# Side-chain substitutions in a minibinder against an anti-sigma factor antagonist

This site posed the problem of covering nonpolar side chains while accommodating the polar groups around them. On the target, an anti-sigma factor antagonist from Actinomycetota (possibly a single domain), isoleucines, leucines and valines lay among serines, arginines and aspartates.

Target sequence: MDVDISYPGEDAAVVSVRGALDIDTASEVRAAFDTLSDRAVIRIVADLTGLEFCDSIGLSTLIVAHRRCTDAGGWVRIAGPAPFLVRLLSVVGVAEAVSMYKTVDGAVRGDADQLVPPYKDDLAA

Starting 77-residue minibinder: SSEKIRLYRRILRILRRLFISVIDEFSEVEEKRETEEEERLYYALKRLIQRLFYAIIRLKRILARLEEEEEEEEEEQ

Predicted starting complex, target first:
Amino acid sequence: MDVDISYPGEDAAVVSVRGALDIDTASEVRAAFDTLSDRAVIRIVADLTGLEFCDSIGLSTLIVAHRRCTDAGGWVRIAGPAPFLVRLLSVVGVAEAVSMYKTVDGAVRGDADQLVPPYKDDLAA
Amino acid sequence: SSEKIRLYRRILRILRRLFISVIDEFSEVEEKRETEEEERLYYALKRLIQRLFYAIIRLKRILARLEEEEEEEEEEQ
Repeated sequence: MDVDISYPGEDAAVVSVRGALDIDTASEVRAAFDTLSDRAVIRIVADLTGLEFCDSIGLSTLIVAHRRCTDAGGWVRIAGPAPFLVRLLSVVGVAEAVSMYKTVDGAVRGDADQLVPPYKDDLAA
Repeated sequence: SSEKIRLYRRILRILRRLFISVIDEFSEVEEKRETEEEERLYYALKRLIQRLFYAIIRLKRILARLEEEEEEEEEEQ
């Protein structure tokens, strides 16, 4: 599992996560979000294009980051979620609060044409 | 039946709210883990997050099956 921070401009940061995000690896992702919080960065793209697996503890790191940023007037956006992750976020009711984008660049800019809709069989209507 | 489906949808909404609330508490305890009591609470909340996650998934499966069964009953009438 690899975690990287980059700064594409527009006062946003990108946290790129590759491999598995779970109980064994959540601390590294959490540390990346903490680093950004310490720098007062409140607009974050979670780049999940390389994410292969996510469990409930791993998911909690994204939810916490989202709430922290929104409480501060910012946002967290997800980029490049595989179909399994779109379904997971929709099932637990998070996809309505955390916007998902096809690409990192789309998430950074907030391009409406890049939005990924929640899973259509979502019962959270 | 449609009453069972409505009940399970209500339960699902409750579980989702609880899931988020427990995660919020977990993050607060995680930032301030200094005592043995706080450490125990941390692991208890972690387990609860996992249990709620699987409960939500199981309930979604049950709902999908019930909705499919109701559609079949309507087609037979």

All structures and binding effects were computed rather than measured. Each candidate was built on the current lead, the best design up to that point. Residues belong to the binder unless labelled as the target's.

## 1. K46R + K60H

On helix 2, K46 rested on target I23 and I57, while K60 touched target V91 and formed a salt bridge with target D122. The variant was a keeper, predicted to bind far better, and became the current lead. R46 kept the same partners, H60 traded the salt bridge for packing against target L123, and I56 reached target V92. Improved packing may have helped, although neither substitution was tested alone.

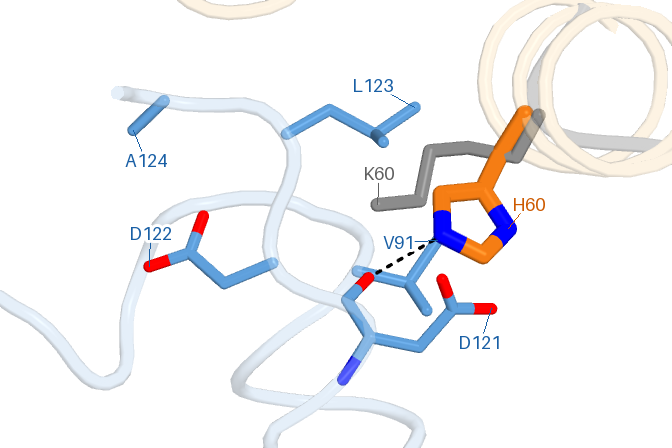
K60H is shown with target V91 and D121 to A124 (old side chain gray, new orange, target blue). These views use one predicted model apiece and draw its polar contacts as dashes; only those that persist from model to model count as bonds in the text.

## 2. I23R + R46F + I49F

I23, on helix 1, lay against target S60 and I63; on helix 2, R46 met target I23 and I57, and I49 met target S56 and I57. The predicted effect on binding was severely detrimental. No reliable complex emerged, but a buried charge or crowding by two rings could have been responsible.

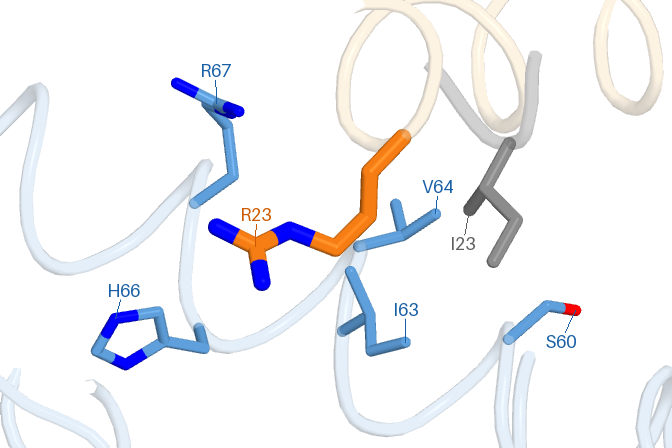
I23R is overlaid on the current lead's pose beside target S60, I63 and V64.

## 3. R16E + I49R + I57V

R16, on helix 1, hydrogen-bonded to the target V91 backbone and lay over target V92 and G93. I49 contacted target S56 and I57, while binder I57, on helix 2, grazed target L88, V91 and V92. Against the current lead, computed binding was far inferior, and the binder's placement was uncertain. Glutamate's inability to donate that hydrogen bond, or a charge beside target I57, may have contributed.

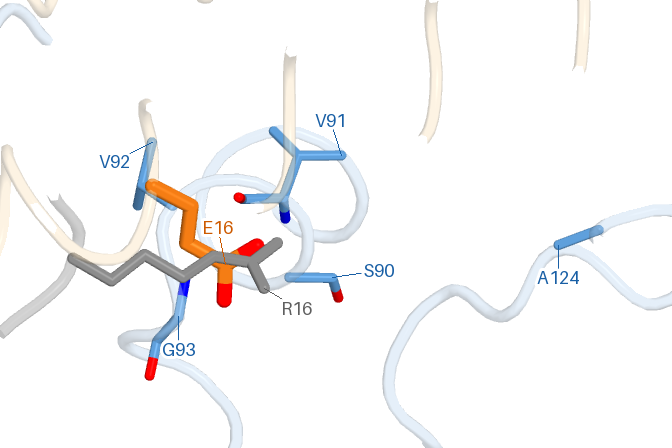
R16E is shown with target S90 to G93.

## 4. R16Q + D24G + F53Y

On helix 1, R16 bonded to the target V91 backbone and D24 paired with target R67; F53, on helix 2, covered target S56, L88 and V92. The variant was dropped, with weaker predicted binding. Q16 and Y53 preserved their predecessors' contacts, whereas G24 lost the salt bridge. That loss, glycine's helix-weakening flexibility or burial of the tyrosine hydroxyl were possible causes.

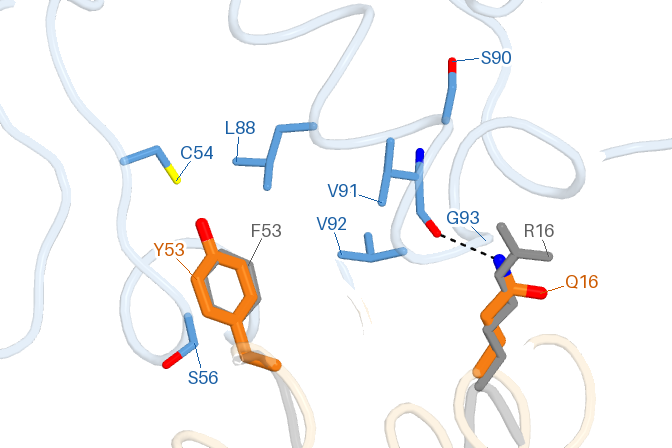
F53Y and R16Q are shown with target S56, L88, V91 and V92.

## 5. R16M + E30K

R16 engaged target V91 to G93, and E30, further along helix 1, formed a salt bridge with target R30. The modelled effect on binding was strongly detrimental, and no dependable pose was found. Plausibly, methionine forfeited the backbone hydrogen bond while lysine repelled target R30.

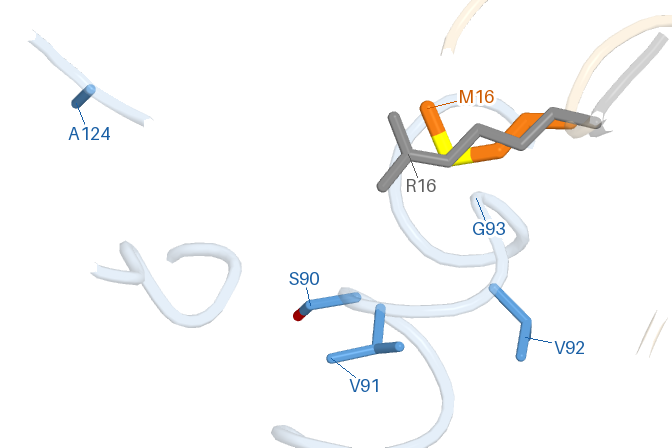
R16M is shown beside target S90 to G93.

## 6. R16V + E30D + I56V

R16 lay along target V91 to G93, E30 paired with target R30, and I56, on helix 2, touched target V91 and V92. Compared with the current lead, predicted binding was far inferior. The new contacts could not be established; all three side chains were shorter and may have failed to reach their partners.

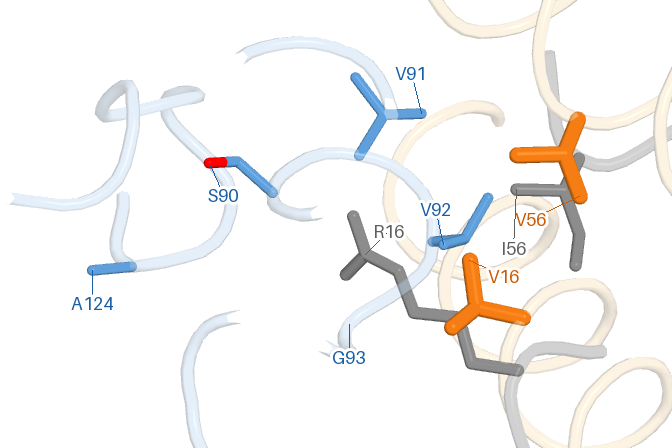
R16V and I56V are shown with target V91, V92 and G93.

## 7. D24Y + E31R + E68R

D24 and E31, on helix 1, formed salt bridges with target R67 and R68, respectively; E68, on helix 2, had no stable partner. The variant was predicted to bind better and became the current lead. Y24 lay against target I63 and R67, and H60 gained a hydrogen bond to target D121. These contacts may have outweighed both lost salt bridges and the like-charge approach of R31 to target R68.

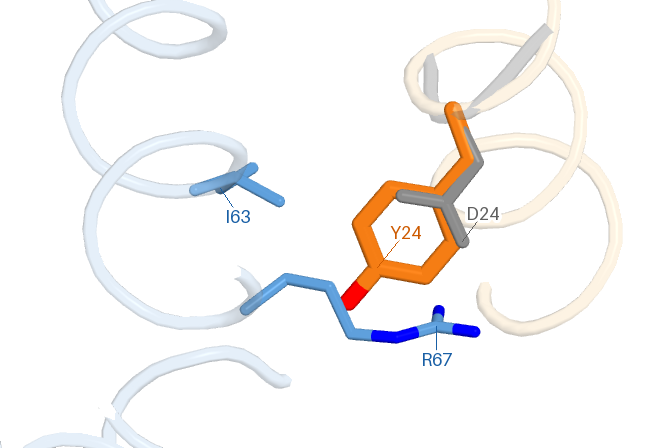
D24Y is shown with target I63 and R67.

## 8. I23V + A64V

I23 contacted target S60 and I63, and A64, on helix 2, skimmed target D121 and L123. The predicted effect on binding was neutral, so the current lead stood. V23 retained both partners, V64 made no lasting contact, and F19 shifted from target V92 to target I63. Position 23 apparently tolerated a smaller branched residue.

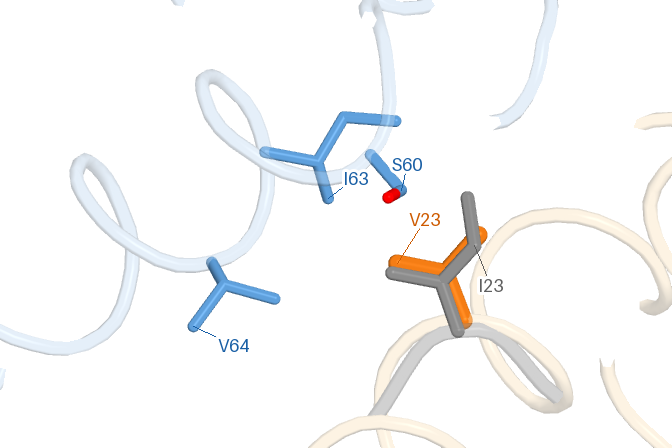
I23V is shown with target S60, I63 and V64.

## 9. I14D + S27D + I57F

On helix 1, I14 had no consistent partner and S27 touched target V64; binder I57 only brushed target L88, V91 and V92. Set against the current lead, the variant had superior computed binding and replaced it. F57 packed against target L88 and V91, D27 stayed on target V64, D14 remained unengaged, and I56 lost target V92. The larger ring may have filled a gap, or the added negative charge may have suited the target's arginines.

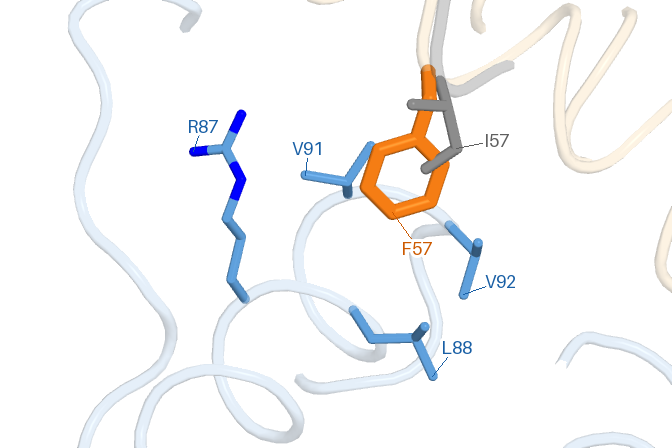
I57F is shown with target R87, L88, V91 and V92.

## 10. E28K + I49V + Y54R

I49 sat against target S56 and I57, whereas E28 (helix 1) and Y54 (helix 2) made no persistent contact. The variant brought no predicted gain or loss and was not retained. V49 held both partners, and new contacts included F26 with target I57. Valine seemed sufficient at position 49.

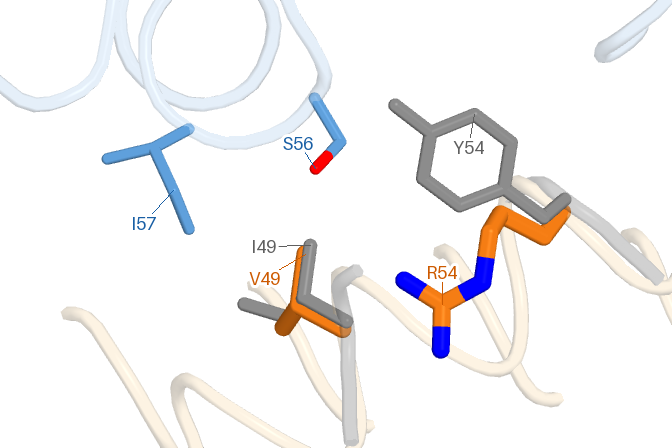
I49V and Y54R are shown with target S56 and I57.

## 11. F19V + I23L

F19, on helix 1, covered target L59 and V92, and I23 met target S60 and I63. The computed effect on binding was severely detrimental. V19 disengaged and L23 kept only target S60. Lost nonpolar packing probably dominated, despite a new salt bridge between D27 and target R30.

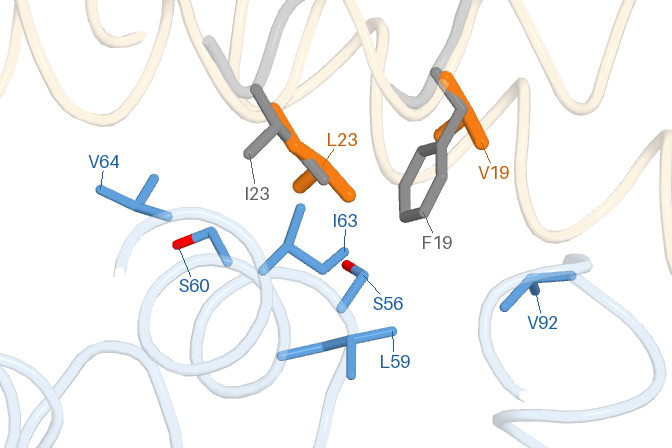
I23L and F19V are shown with target L59, S60, I63 and V92.

## 12. R31Q + R46H + L63Q

R31 paired with target D34 near target R30 and R68, R46 rested on target I23 and I57, and L63 (helix 2) grazed target L123. Relative to the current lead, predicted binding was inferior. Q31 lost the salt bridge, Q63 disengaged, and H46 kept its partners. The missing charge pair may have mattered, as may the separation of F19 from target L59 and of Q50 from target I57.

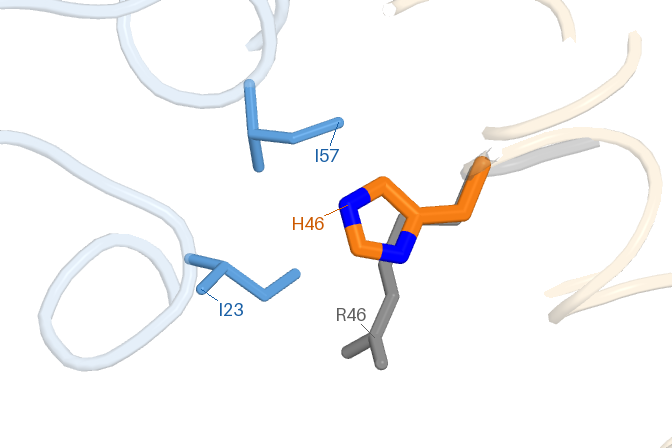
R46H is shown with target I23 and I57.

## 13. R16L + A64I

R16 spanned target V91 to G93, and A64 lightly touched target D121. The variant was dropped, being predicted to bind worse. I64 packed against target D121, but L16 retained only target V92, and I56 left target V91. Leucine's inability to supply the backbone hydrogen bond was a likely factor.

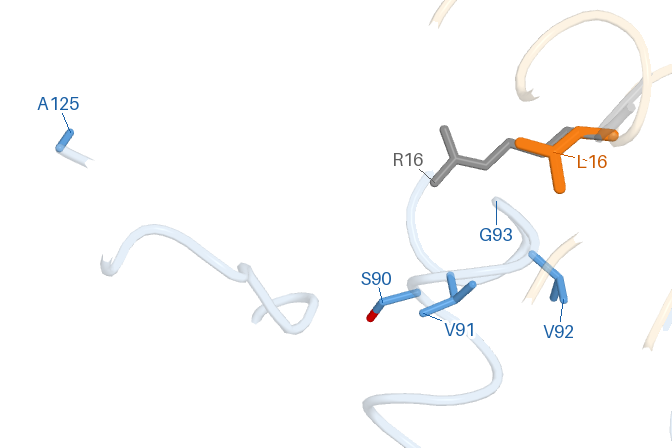
R16L is shown with target S90 to G93.

## 14. I20P + I49T

I20, on helix 1, contacted target I63, and I49 contacted target S56 and I57. The predicted effect on binding was detrimental. P20 scarcely reached target I63, and T49 lost target S56. Proline probably disturbed the helix, and threonine offered less nonpolar surface than isoleucine or valine.

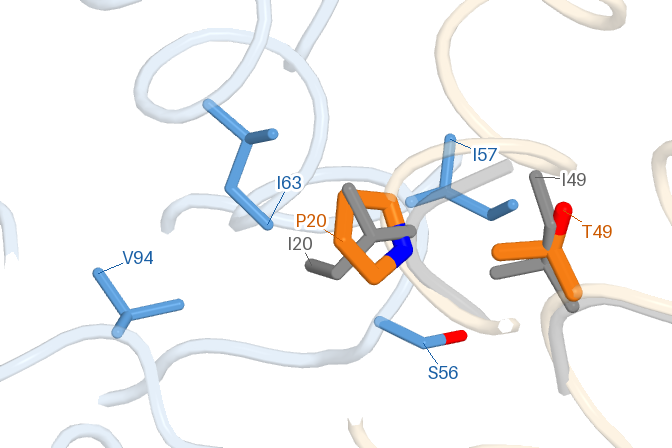
I49T and I20P are shown with target S56, I57 and I63.

## 15. E30L + F57Q + H60K

E30 paired with target R30, F57 covered target L88 and V91, and H60 touched target V91 and hydrogen-bonded to target D121. Modelled binding was indistinguishable from that of the current lead, which was kept. L30 still touched target R30, but Q57 and K60 made only glancing contacts. R16 gained a hydrogen bond to the target S90 backbone, yet the contacts did not readily explain why the losses cost so little.

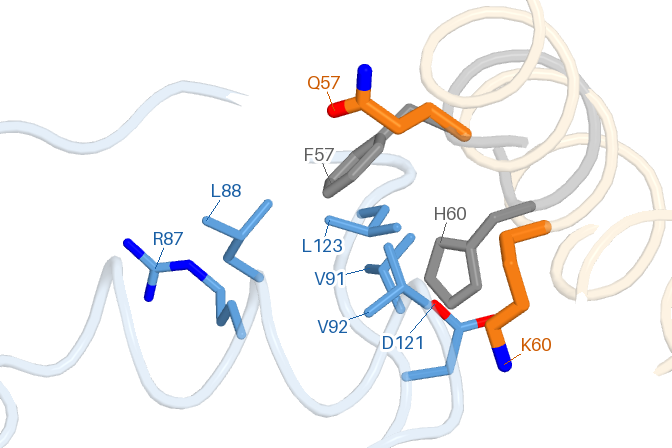
H60K and F57Q are shown with target L88, V91 and D121.

## 16. I23V + E67Q

I23 met target S60 and I63, while E67, on helix 2, lay against target L123 and hydrogen-bonded to its backbone. The variant showed no gain and no loss in predicted binding and was set aside. V23 again kept both partners, whereas Q67 disengaged, suggesting that this peripheral bond contributed little.

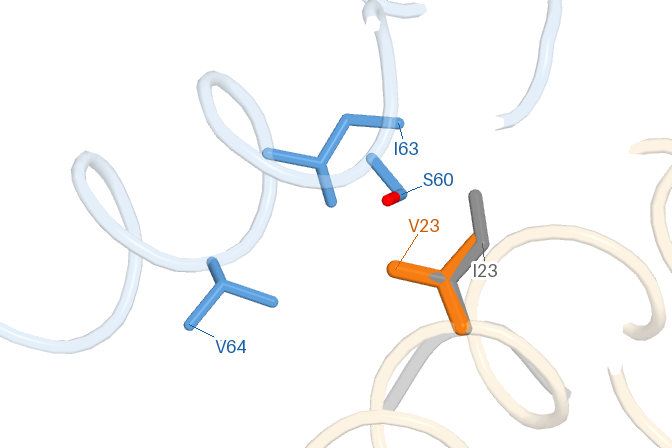
I23V is shown beside target S60, I63 and V64.

## 17. A64W + E67F + R68D

A64 and binder R68 skimmed target D121 and D122, respectively, and E67 bonded to target L123. The computed effect on binding was neutral, leaving the current lead in place. Both rings packed against target L123, D68 had no partner, and R9 bonded to the target D122 backbone. These gains may merely have balanced the lost hydrogen bond and the lost packing of H60 against target D121.

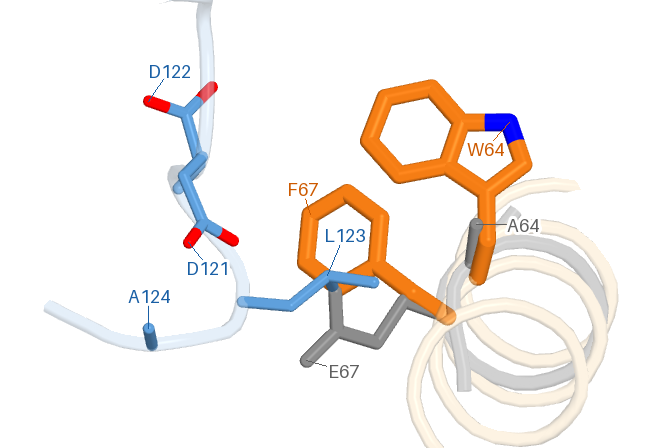
E67F and A64W are shown with target D121 to A124.

## 18. R9A + E30D + I56M

R9, on helix 1, lacked a regular partner, E30 paired with target R30, and I56 touched target V91. Predicted binding was indistinguishable from that of the current lead, which stood. D30 preserved the salt bridge and M56 moved to target V92. Both changes appeared conservative, pointing to R16V or I56V as the likelier liability in candidate 6.

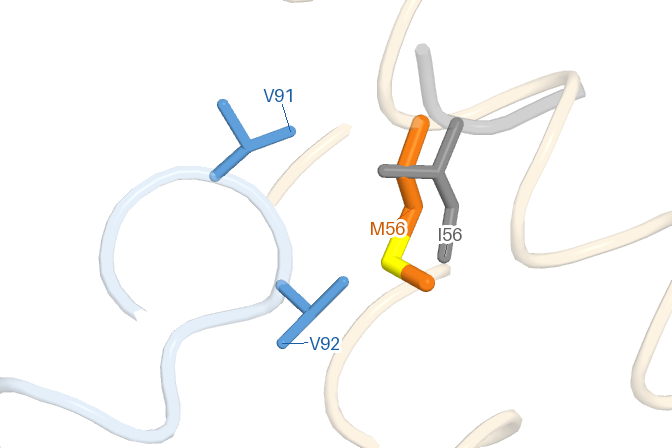
I56M is shown with target V91 and V92.

## 19. D27E + F57H + E67F

D27 touched target V64, F57 covered target L88 and V91, and E67 bonded to target L123. The variant was dropped for weaker predicted binding. E27 added salt bridges to target R30 and R68, but H57 lost target L88 and F67 lost the hydrogen bond. Similar losses were tolerated in candidates 15 and 17, so the contacts left this result unexplained.

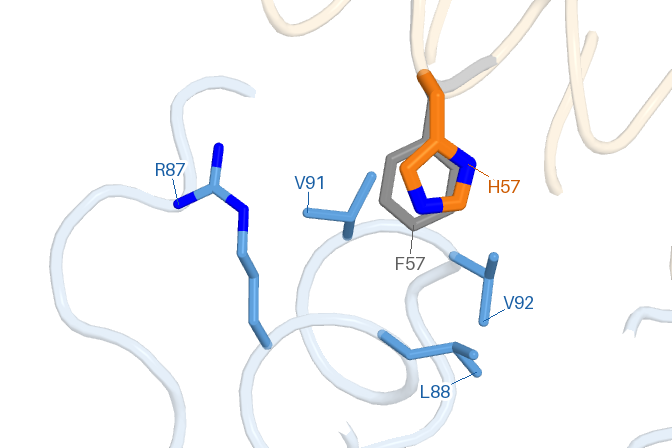
F57H is shown with target R87, L88, V91 and V92.

## The final design and what the predictions favored

Candidate 9 was the best overall, with far better predicted binding than the starting design. It carried I14D + D24Y + S27D + E31R + K46R + I57F + K60H + E68R.

Final sequence: SSEKIRLYRRILRDLRRLFISVIYEFDEVERKRETEEEERLYYALRRLIQRLFYAIFRLHRILARLEREEEEEEEEQ

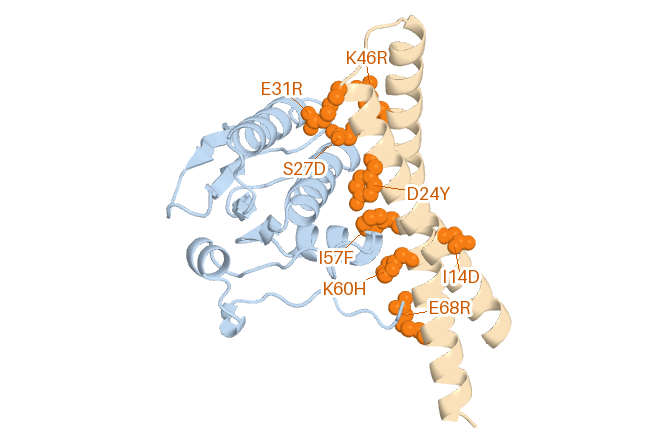
The final complex is shown with the target pale blue, the binder pale orange and the substituted side chains as orange spheres.

Because substitutions came in groups, individual preferences remained inferences. The predictions favored a nonpolar face spanning both helices. On helix 1, aromatic F19 and Y24, aliphatic I20, and isoleucine or valine at 23 covered the surface around target L59 and I63. On helix 2, R46 and isoleucine or valine at 49 met target I57, while F53 and isoleucine or methionine at 56 covered the patch at target L88, V91 and V92. Arginine was favored at 16, where it bonded to the target backbone; every candidate replacing it fared worse, even when glutamine kept the bond.

F57 and H60 arrived in improved candidates but were replaceable in one combination, and positions 30, 64 and 67 tolerated some variety. Extra salt bridges did not guarantee better predicted binding. The predictions disfavored candidates with a small residue at 19, arginine or leucine at 23, a ring at 46, an aromatic or polar residue at 49, or proline or glycine within helix 1.